The binder covers a patch of a bacterial rhodanese domain-containing protein where strands, loops and parts of helices come together. Nonpolar valine and isoleucine side chains lie alongside accessible backbone groups and several acidic residues.

Target sequence: MYMVRNITKDELKDMMDSGESFVLVNVLDPADFENEHICGSINIPASTIARDALDILNKDDTIILYCSGAKCTASGIASEKLDALGFSDVWRYEGGVEEWKNSGYCVEGLAYRGKVA

The binder is a nanobody, with three variable loops (CDR1, CDR2 and CDR3) on a supporting framework.

Starting sequence: QVQLVESGGGLVQAGGSLRLSCAASGFGLRILGAWWYRQAPGKEREWVAAIYSPSGSTWYADSVKGRFTISRDNAKNTVYLQMNSLKPEDTAVYYCNVLARAEGGRSRYYWGQGTQVTVSA

Predicted starting complex, target first:
Amino acid sequence: MYMVRNITKDELKDMMDSGESFVLVNVLDPADFENEHICGSINIPASTIARDALDILNKDDTIILYCSGAKCTASGIASEKLDALGFSDVWRYEGGVEEWKNSGYCVEGLAYRGKVA
Amino acid sequence: QVQLVESGGGLVQAGGSLRLSCAASGFGLRILGAWWYRQAPGKEREWVAAIYSPSGSTWYADSVKGRFTISRDNAKNTVYLQMNSLKPEDTAVYYCNVLARAEGGRSRYYWGQGTQVTVSA
């Protein structure tokens, strides 16, 4: 059985502040990403990640996937697709954009005003 | 490994312009995204602008929209922040942040050393 590896808000914030090696990936569709996403993210939609991931990422990268929030399943779907491709260090941030924004942390995009806590 | 060198800061009068540069060097370098942040004395670090690769989309904080432009030159692996119509409130140390991978390495975020921008009234 595939076991989902999760990272908390505090753990993600610590990684960002310490300069650890990782890639933060928003797995929503491009329109949702352009509207609002966590600062420092790239976008690889869950629907196309099996096709596109090897062109963008290395299999040994530490990859953190997220989407809109706790009710969003897209990051779980994306993690399964990456696992099937042989990515070995994949994590989910289930709190997503909603939790990050509500914590006063940096979110960017067409809807956001550029606030950093 | 990747090295970032920021330049272009300095002292300027209100209404003036500066262009910040962030040159990234590394063997087989691929840049996935770049950001500018700033930090004024006694304040928390504030996001300013982002450029997302590969789409080239750009994003700005409301406080700089219409005045600042982020861009990149892929041939030079350099990210720029053109700052126009500068205000005293723009006074800060400006930091470049880059998500990149050198050949043989893992993808990671790199920070520049910071460059001072001072805008006098």
């Amino acid at each position: 059985m595939y076991m989902v590896r999760n990272i908390t808000k505090d753990e993600l914030k610590d990684m960002m502040d310490s300069g650890e090696s990782f890639v933060l990936v928003n797995v929503l569709d491009p329109a949702d990403f352009e509207n609002e996403h966590i600062c420092g993210s790239i976008n690889i939609p869950a629907s196309t990640i099996a096709r596109d991931a090897l062109d963008i990422l290395n299999k040994d990268d530490t990859i953190i996937l997220y989407c809109s929030g706790a009710k969003c399943t897209a990051s779980g779907i994306a993690s399964e697709k990456l696992d099937a491709l042989g990515f070995s260090d994949v994590w989910r941030y289930e709190g997503g954009v909603e939790e990050w924004k509500n914590s006063g942390y940096c979110v960017e995009g067409l809807a956001y005003r550029g606030k950093v806590a | 490994q990747v090295q970032l060198v920021e330049s272009g800061g300095g002292l300027v009068q209100a209404g003036g312009s500066l262009r910040l540069s962030c040159a990234a060097s590394g063997f087989g370098l691929r840049i996935l995204g770049a950001w500018w942040y700033r930090q004024a004395p006694g304040k928390e670090r504030e996001w300013v602008a982002a450029i997302y690769s590969p789409s080239g989309s750009t994003w700005y904080a409301d406080s700089v929209k219409g005045r600042f432009t982020i861009s990149r030159d892929n041939a030079k692996n350099t990210v720029y922040l053109q700052m126009n119509s500068l205000k005293p409130e723009d006074t800060a140390v400006y930091y470049c942040n880059v998500l990149a991978r050198a050949e043989g390495g893992r993808s990671r975020y790199y920070w520049g050393q910071g460059t001072q921008v001072t805008v006098s009234a």

Residues are numbered sequentially along each chain, without an antibody numbering scheme. All structures and effects described here are computed, and none has been confirmed by experiment. Each variant mutates the best nanobody so far, called the template, and is compared with it.

What happens with alanine in place of Leu99 in CDR3?

Prediction: The mutation is strongly disfavored by the calculation. Leu99 rests against the target's Val23, and with alanine the binder cannot be placed reliably. A lone methyl group is probably too short to maintain this nonpolar contact.

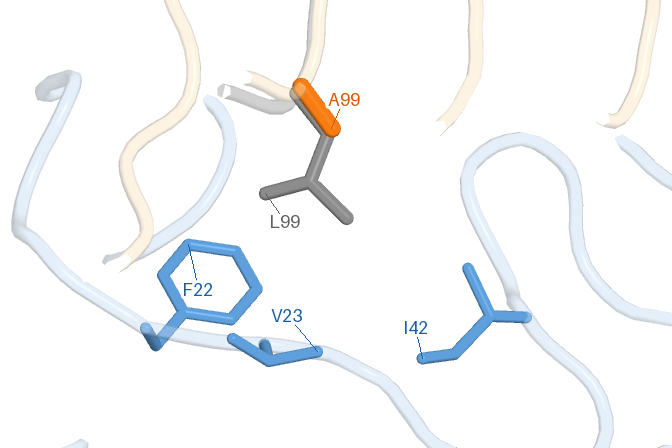
Alanine (orange, new) in place of Leu99 (gray, old), overlaid on the template's pose, with target residues Phe22, Val23 and Ile42 in blue. Throughout, dashed lines are the polar contacts of just the one model drawn; only those that persist from model to model count as bonds in the text.

How does the binder fare with arginine in place of Ser57 and valine in place of Tyr109?

Prediction: Predicted affinity falls sharply, and no dependable pose emerges. Ser57 in CDR2 has no steady partner, whereas Tyr109 in CDR3 lies against target Phe22 and Gly40 and hydrogen-bonds to the backbone of Leu24 and Gly40. Valine lacks both ring and hydroxyl, a plausible cause, although the two mutations are not separated.

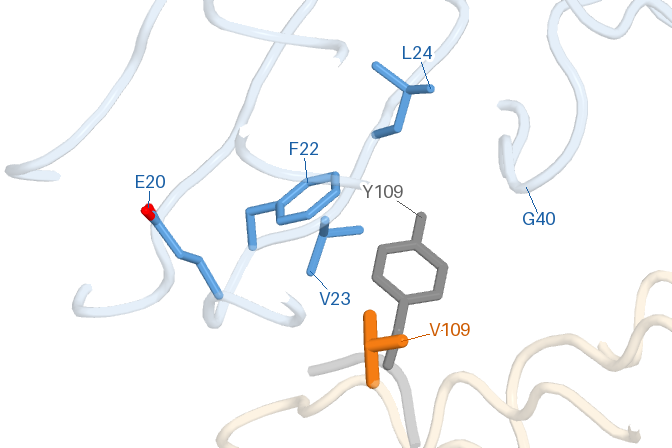
Valine in place of Tyr109, overlaid on the template's pose near target Phe22, Leu24 and Gly40.

What follows from leucine in place of Trp35 and lysine in place of Ser57?

Prediction: The pair is predicted to be very damaging. Trp35 in CDR1 covers target Gly40 and hydrogen-bonds to Glu108, a bond that leucine's side chain cannot make. The binder's position becomes uncertain, and the lysine may share responsibility.

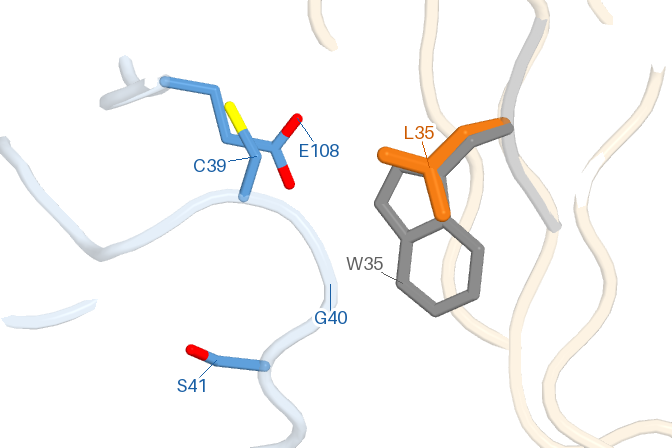
Leucine in place of Trp35, overlaid on the template's pose near target Gly40 and Glu108.

What if CDR1 carries leucine in place of Arg30 and arginine in place of Leu32?

Prediction: The predicted effect is negative, with no reliable pose. Arg30 hydrogen-bonds to the backbone of target Asp55, while Leu32 grazes target Ile42 and Ile56. The swap removes a hydrogen-bond donor from one spot and brings charge toward nonpolar groups at another, and either could be costly.

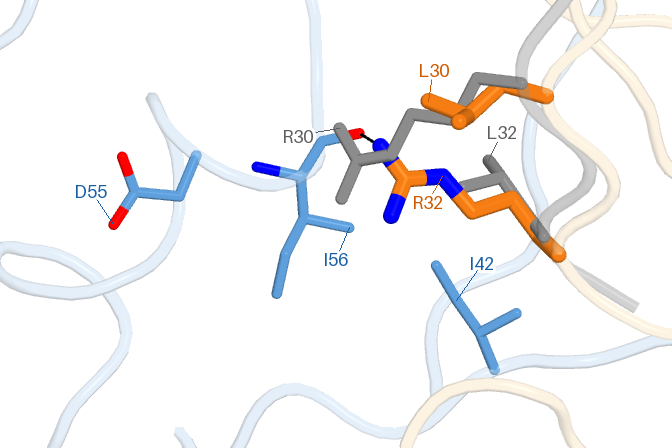
Leucine in place of Arg30 and arginine in place of Leu32, with target Ile42, Asp55 and Ile56.

What does glutamate in place of Ser107 in CDR3 do?

Prediction: Predicted affinity falls steeply. Ser107 hydrogen-bonds to target Asp61 through both backbone and side chain. Glutamate leaves the pose unresolved, perhaps because a longer, charged group fits poorly so close to the aspartate.

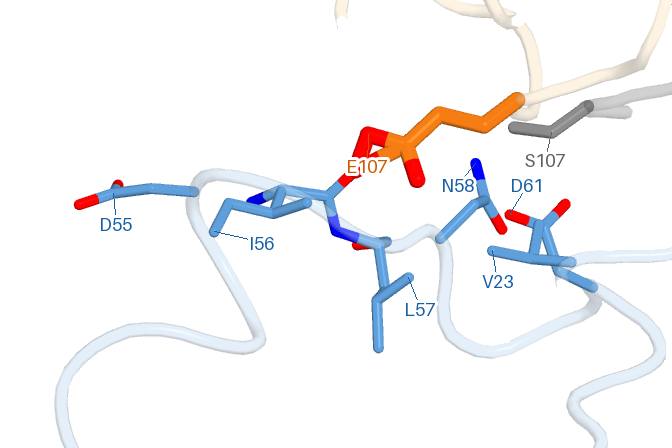
Glutamate in place of Ser107, with target Val23, Asn58 and Asp61.

How do tyrosine in place of Arg108 and leucine in place of Tyr109 compare with the template?

Prediction: The calculation heavily disfavors them. Arg108 in CDR3 touches target Ser21 and hydrogen-bonds to the backbone of Gly19, and the variant offers no trustworthy contacts for comparison. Leucine keeps position 109 hydrophobic but lacks tyrosine's hydroxyl and flat ring, though either mutation could be responsible.

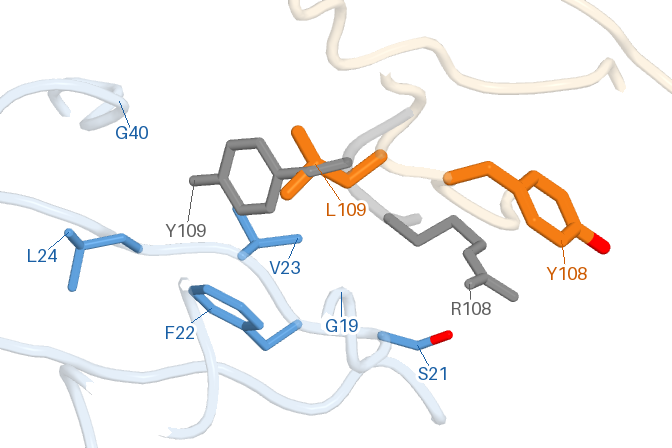
Tyrosine in place of Arg108 and leucine in place of Tyr109, overlaid on the template's pose near target Gly19, Ser21, Phe22 and Gly40.

What comes of glutamate in place of Leu99 and tryptophan in place of Tyr109?

Prediction: The predicted effect is strongly negative, and the binder finds no convincing position. Glutamate would put a charge against target Val23, while tryptophan may be too bulky for the tyrosine's site by target Phe22 and Gly40. Their separate costs are unknown.

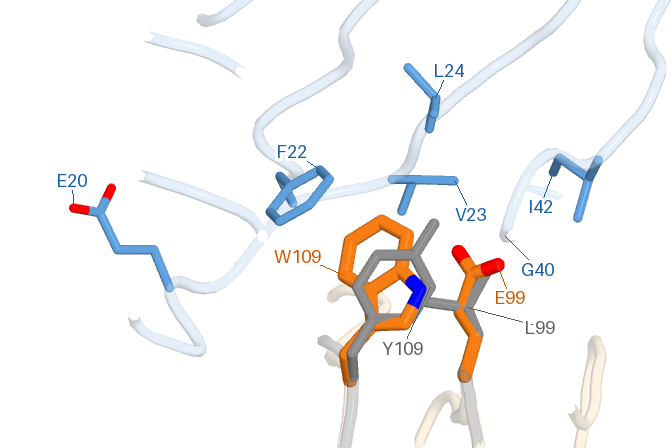
Glutamate in place of Leu99 and tryptophan in place of Tyr109, overlaid on the template's pose near target Phe22, Val23 and Gly40.

What happens with isoleucine in place of Tyr52 and aspartate in place of Leu99?

Prediction: This variant is predicted to be severely damaging. Tyr52 in CDR2 leans on target Ile42 and Asn43 and hydrogen-bonds to the latter's backbone. With the new pose uncertain, any loss there cannot be distinguished from the likely cost of an acid beside target Val23.

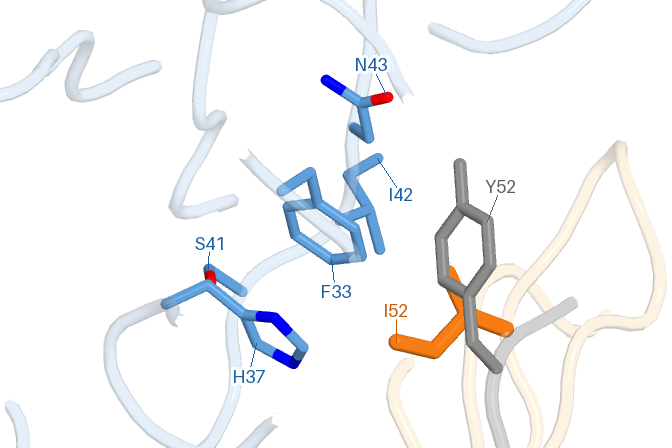
Isoleucine in place of Tyr52, with target Phe33, Ile42 and Asn43.

And with asparagine in place of Tyr52 and lysine in place of Ser107?

Prediction: Predicted affinity falls a long way, and the binder has no well-defined placement. Asparagine offers less surface to target Ile42, and lysine replaces the compact hydroxyl bonded to target Asp61. A charge complementary to that aspartate is apparently not enough for this pair.

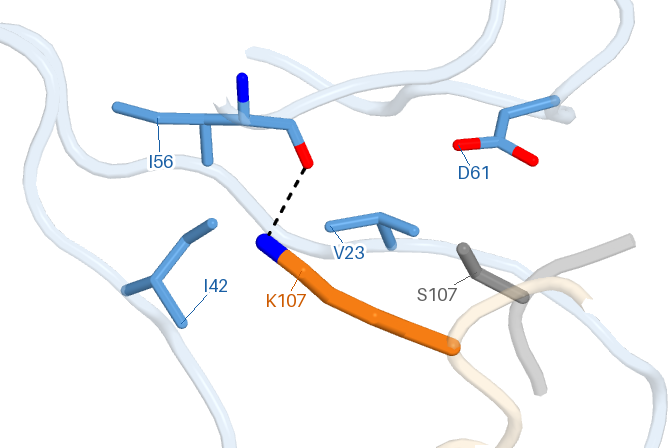
Lysine in place of Ser107, with target Val23, Ile56 and Asp61.

What does arginine in place of Ser107 do alone?

Prediction: It is strongly disfavored by the calculation. Serine's hydrogen bonds to target Asp61 give way to an uncertain pose. Since both charges fare badly here, close fit probably matters more than electrostatic attraction.

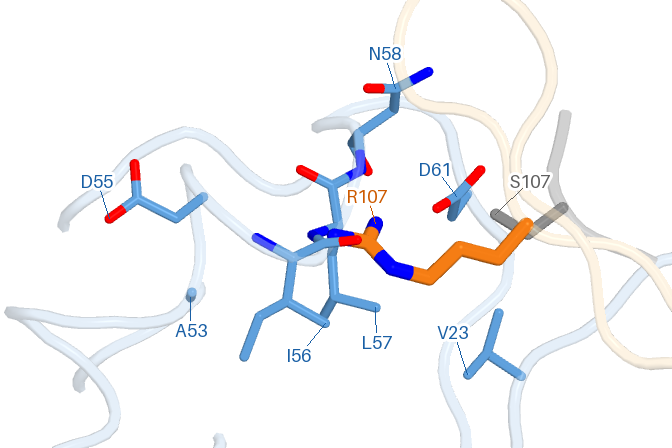
Arginine in place of Ser107, overlaid on the template's pose near target Ile56, Asn58 and Asp61.

What if CDR3 has lysine in place of both Arg106 and Arg108?

Prediction: Predicted affinity rises, and this variant becomes the template. Arg106 hydrogen-bonds to target Thr62 and the Asp60 backbone and forms a salt bridge with Asp89, whereas Lys106 simply rests on Asp60. Lys108 keeps the contact with target Ser21 but loses the bond to Gly19. Both positions stay positively charged, but the contacts do not explain the gain.

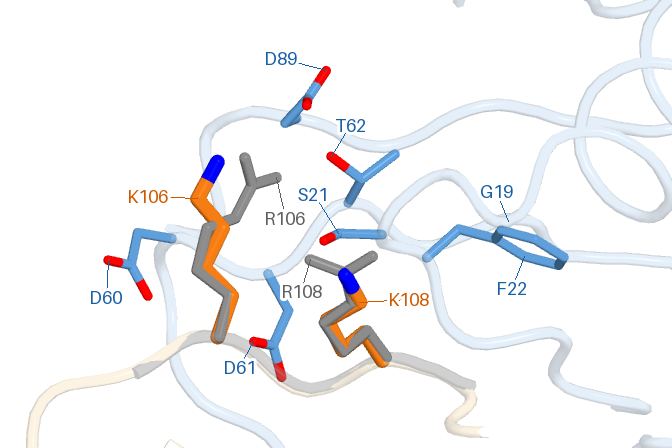
Lysine in place of Arg106 and Arg108, with target Gly19, Ser21, Asp60, Thr62 and Asp89.

How does the binder respond to leucine in place of Ser107 and serine in place of Lys108?

Prediction: The pair is predicted to be tolerated, with about no change, so the template stays. The binder adopts a different pose, in which position 107 trades its bonds to target Asp61 for nonpolar contact with Ile56, and position 108 leaves target Ser21 without finding a steady partner. The new packing may offset the lost bonds.

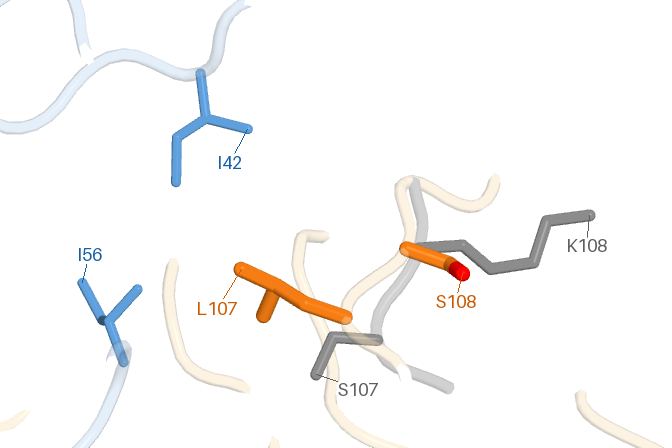
Leucine in place of Ser107 and serine in place of Lys108, with the template overlaid on the new pose near target Ile42 and Ile56.

What follows from glycine in place of Leu99 and lysine in place of Arg101?

Prediction: The predicted effect is large and negative. Arg101 in CDR3 hydrogen-bonds to the backbone of target Ile56, lies along Asn58 and forms a salt bridge with Asp61. The variant has no credible pose. Lysine may not reproduce that network, and glycine leaves no side chain to meet target Val23.

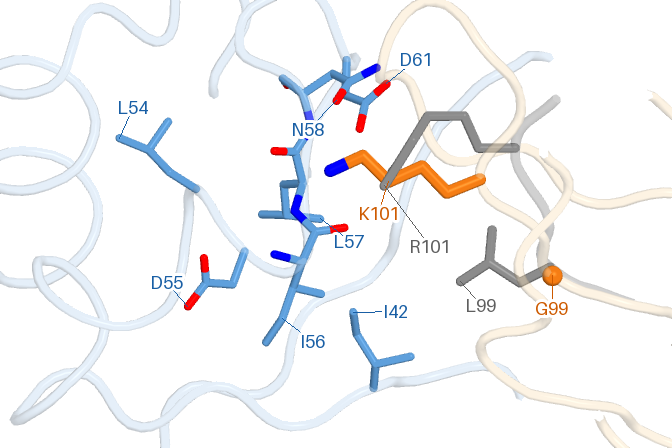
Glycine in place of Leu99 and lysine in place of Arg101, overlaid on the template's pose near target Ile56, Asn58 and Asp61.

What about phenylalanine in place of Arg101?

Prediction: Predicted affinity falls. The ring still meets target Asn58, but the salt bridge to Asp61 and the bond to the Ile56 backbone disappear. The binder's Arg30 shifts its hydrogen bond from the backbone of target Asp55 to that of Ile56. Packing alone seems an incomplete substitute for arginine's polar contacts.

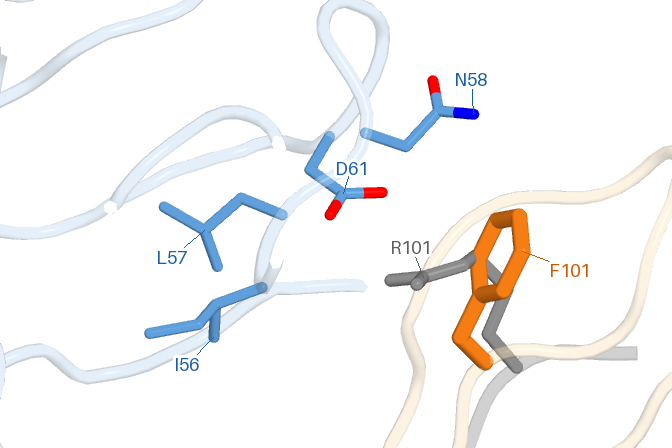
Phenylalanine in place of Arg101, with target Ile56, Asn58 and Asp61.

What is the effect of methionine in place of Tyr109?

Prediction: The mutation is predicted to be highly damaging, and the binder can no longer be positioned with confidence. This variant isolates the tyrosine. A flexible nonpolar chain apparently cannot replace a residue that both covers target Phe22 and bonds to the backbone of Leu24 and Gly40.

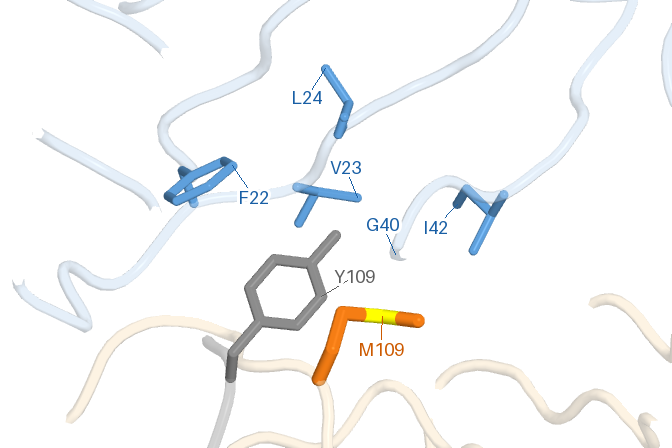
Methionine in place of Tyr109, with target Phe22, Leu24 and Gly40.

How do glutamine in place of Trp35 and histidine in place of Tyr109 fare?

Prediction: The calculation strongly disfavors the pair and gives no dependable pose. Both original residues press against target Gly40 and form hydrogen bonds nearby. Their replacements can also hydrogen-bond, but one or both may lack the necessary reach and surface.

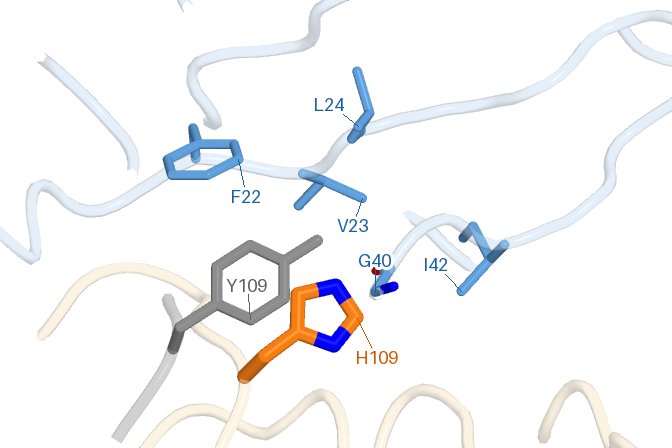
Histidine in place of Tyr109, with target Phe22, Leu24 and Gly40.

What if CDR2 carries leucine in place of Pro54 and threonine in place of Ser55?

Prediction: The predicted effect is positive, and both mutations enter the template. Neither original residue has a steady target contact. The binder's Leu54 now reaches target Ile56, while its Thr55 remains without a partner. The added nonpolar contact is a plausible reason, although the leucine is not tested alone.

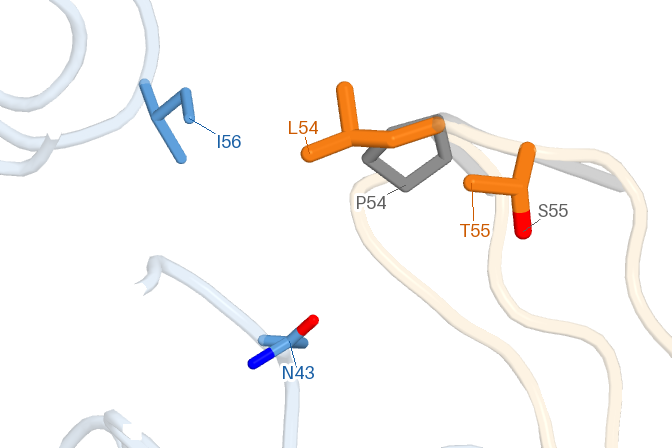
Leucine in place of Pro54 and threonine in place of Ser55, with target Asn43 and Ile56.

What does serine in place of Tyr52 do?

Prediction: It is predicted to be advantageous and is carried forward. Serine gives up the tyrosine's contacts with target Ile42 and Asn43 and makes no steady ones of its own, while the binder's framework residue Tyr60 gains contact with target Tyr112. The smaller side chain may let the binder settle better elsewhere.

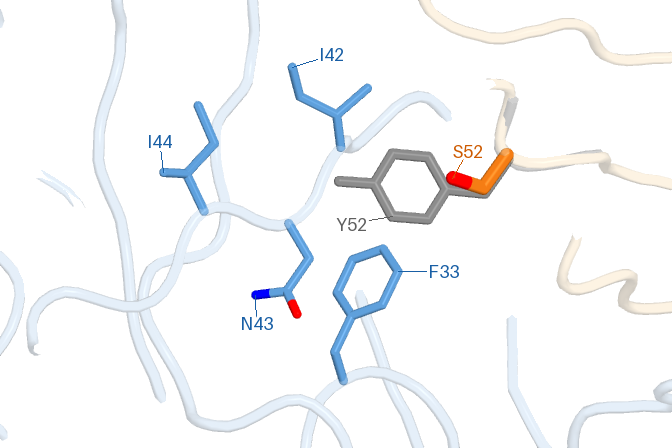
Serine in place of Tyr52, with target Phe33, Ile42 and Asn43.

What happens with glycine in place of Leu32 and proline in place of Ala50?

Prediction: Predicted affinity falls sharply. Position 32 still grazes target Ile42 but no longer Ile56, and position 50 in CDR2 still brushes target Glu108. Elsewhere, the binder's Trp47 loses target Cys39 and Cys106 and its Tyr60 loses target Tyr112, although its Asp62 gains contact with target Arg113. Glycine loosens a backbone and proline constrains it, so either may disturb how the framework sits.

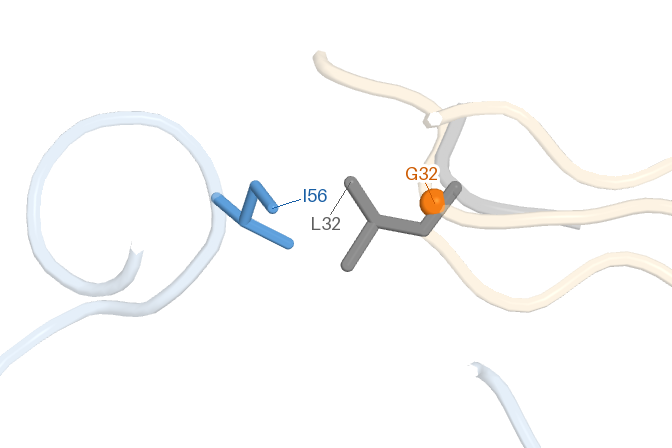
Glycine in place of Leu32, with target Ile56.

The best design overall has serine in place of Tyr52, leucine in place of Pro54, threonine in place of Ser55, and lysine in place of Arg106 and Arg108. The calculation favors it far above the starting nanobody and models its interface with confidence.

Final sequence: QVQLVESGGGLVQAGGSLRLSCAASGFGLRILGAWWYRQAPGKEREWVAAISSLTGSTWYADSVKGRFTISRDNAKNTVYLQMNSLKPEDTAVYYCNVLARAEGGKSKYYWGQGTQVTVSA

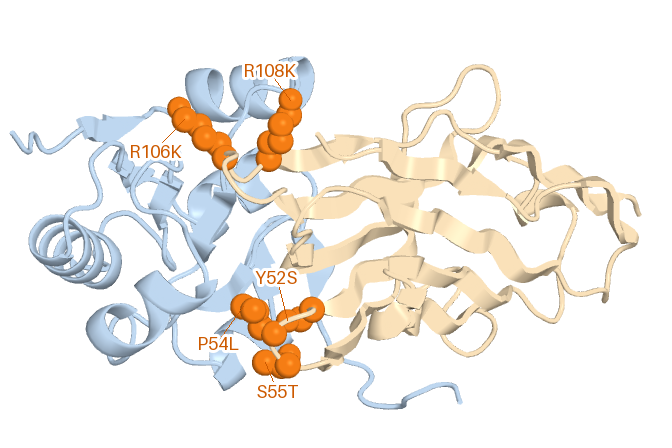
The final complex, with the target pale blue, the binder pale orange and side chains that differ from the start as orange spheres.

Against this target, the predictions favor a CDR3 with tyrosine at 109 to cover target Phe22 and bond to nearby backbone, leucine at 99 against target Val23, and arginine at 101 for hydrogen bonds around target Ile56 and Asn58. Serine at 107 suits target Asp61 in this pose, and leucine there is tolerated in a double mutant that sits differently. Lysines at 106 and 108 are preferred, as a pair, to arginines.

Elsewhere, the favored binder keeps Trp35 and Trp47 bonded to target Glu108, Arg30 bonded to the backbone of target Asp55, and Trp59 spread over the surface around target Phe33 and His37, though none is mutated alone. It also has a small serine at 52 and, together with Thr55, a leucine at 54 that reaches target Ile56.

The predictions argue against shrinking Leu99, replacing Tyr109, putting a long charged side chain at 107 or removing the polar end of Arg101. Combinations that put an acid at 99, replace Trp35, or pair glycine at 32 with proline at 50 are also disfavored.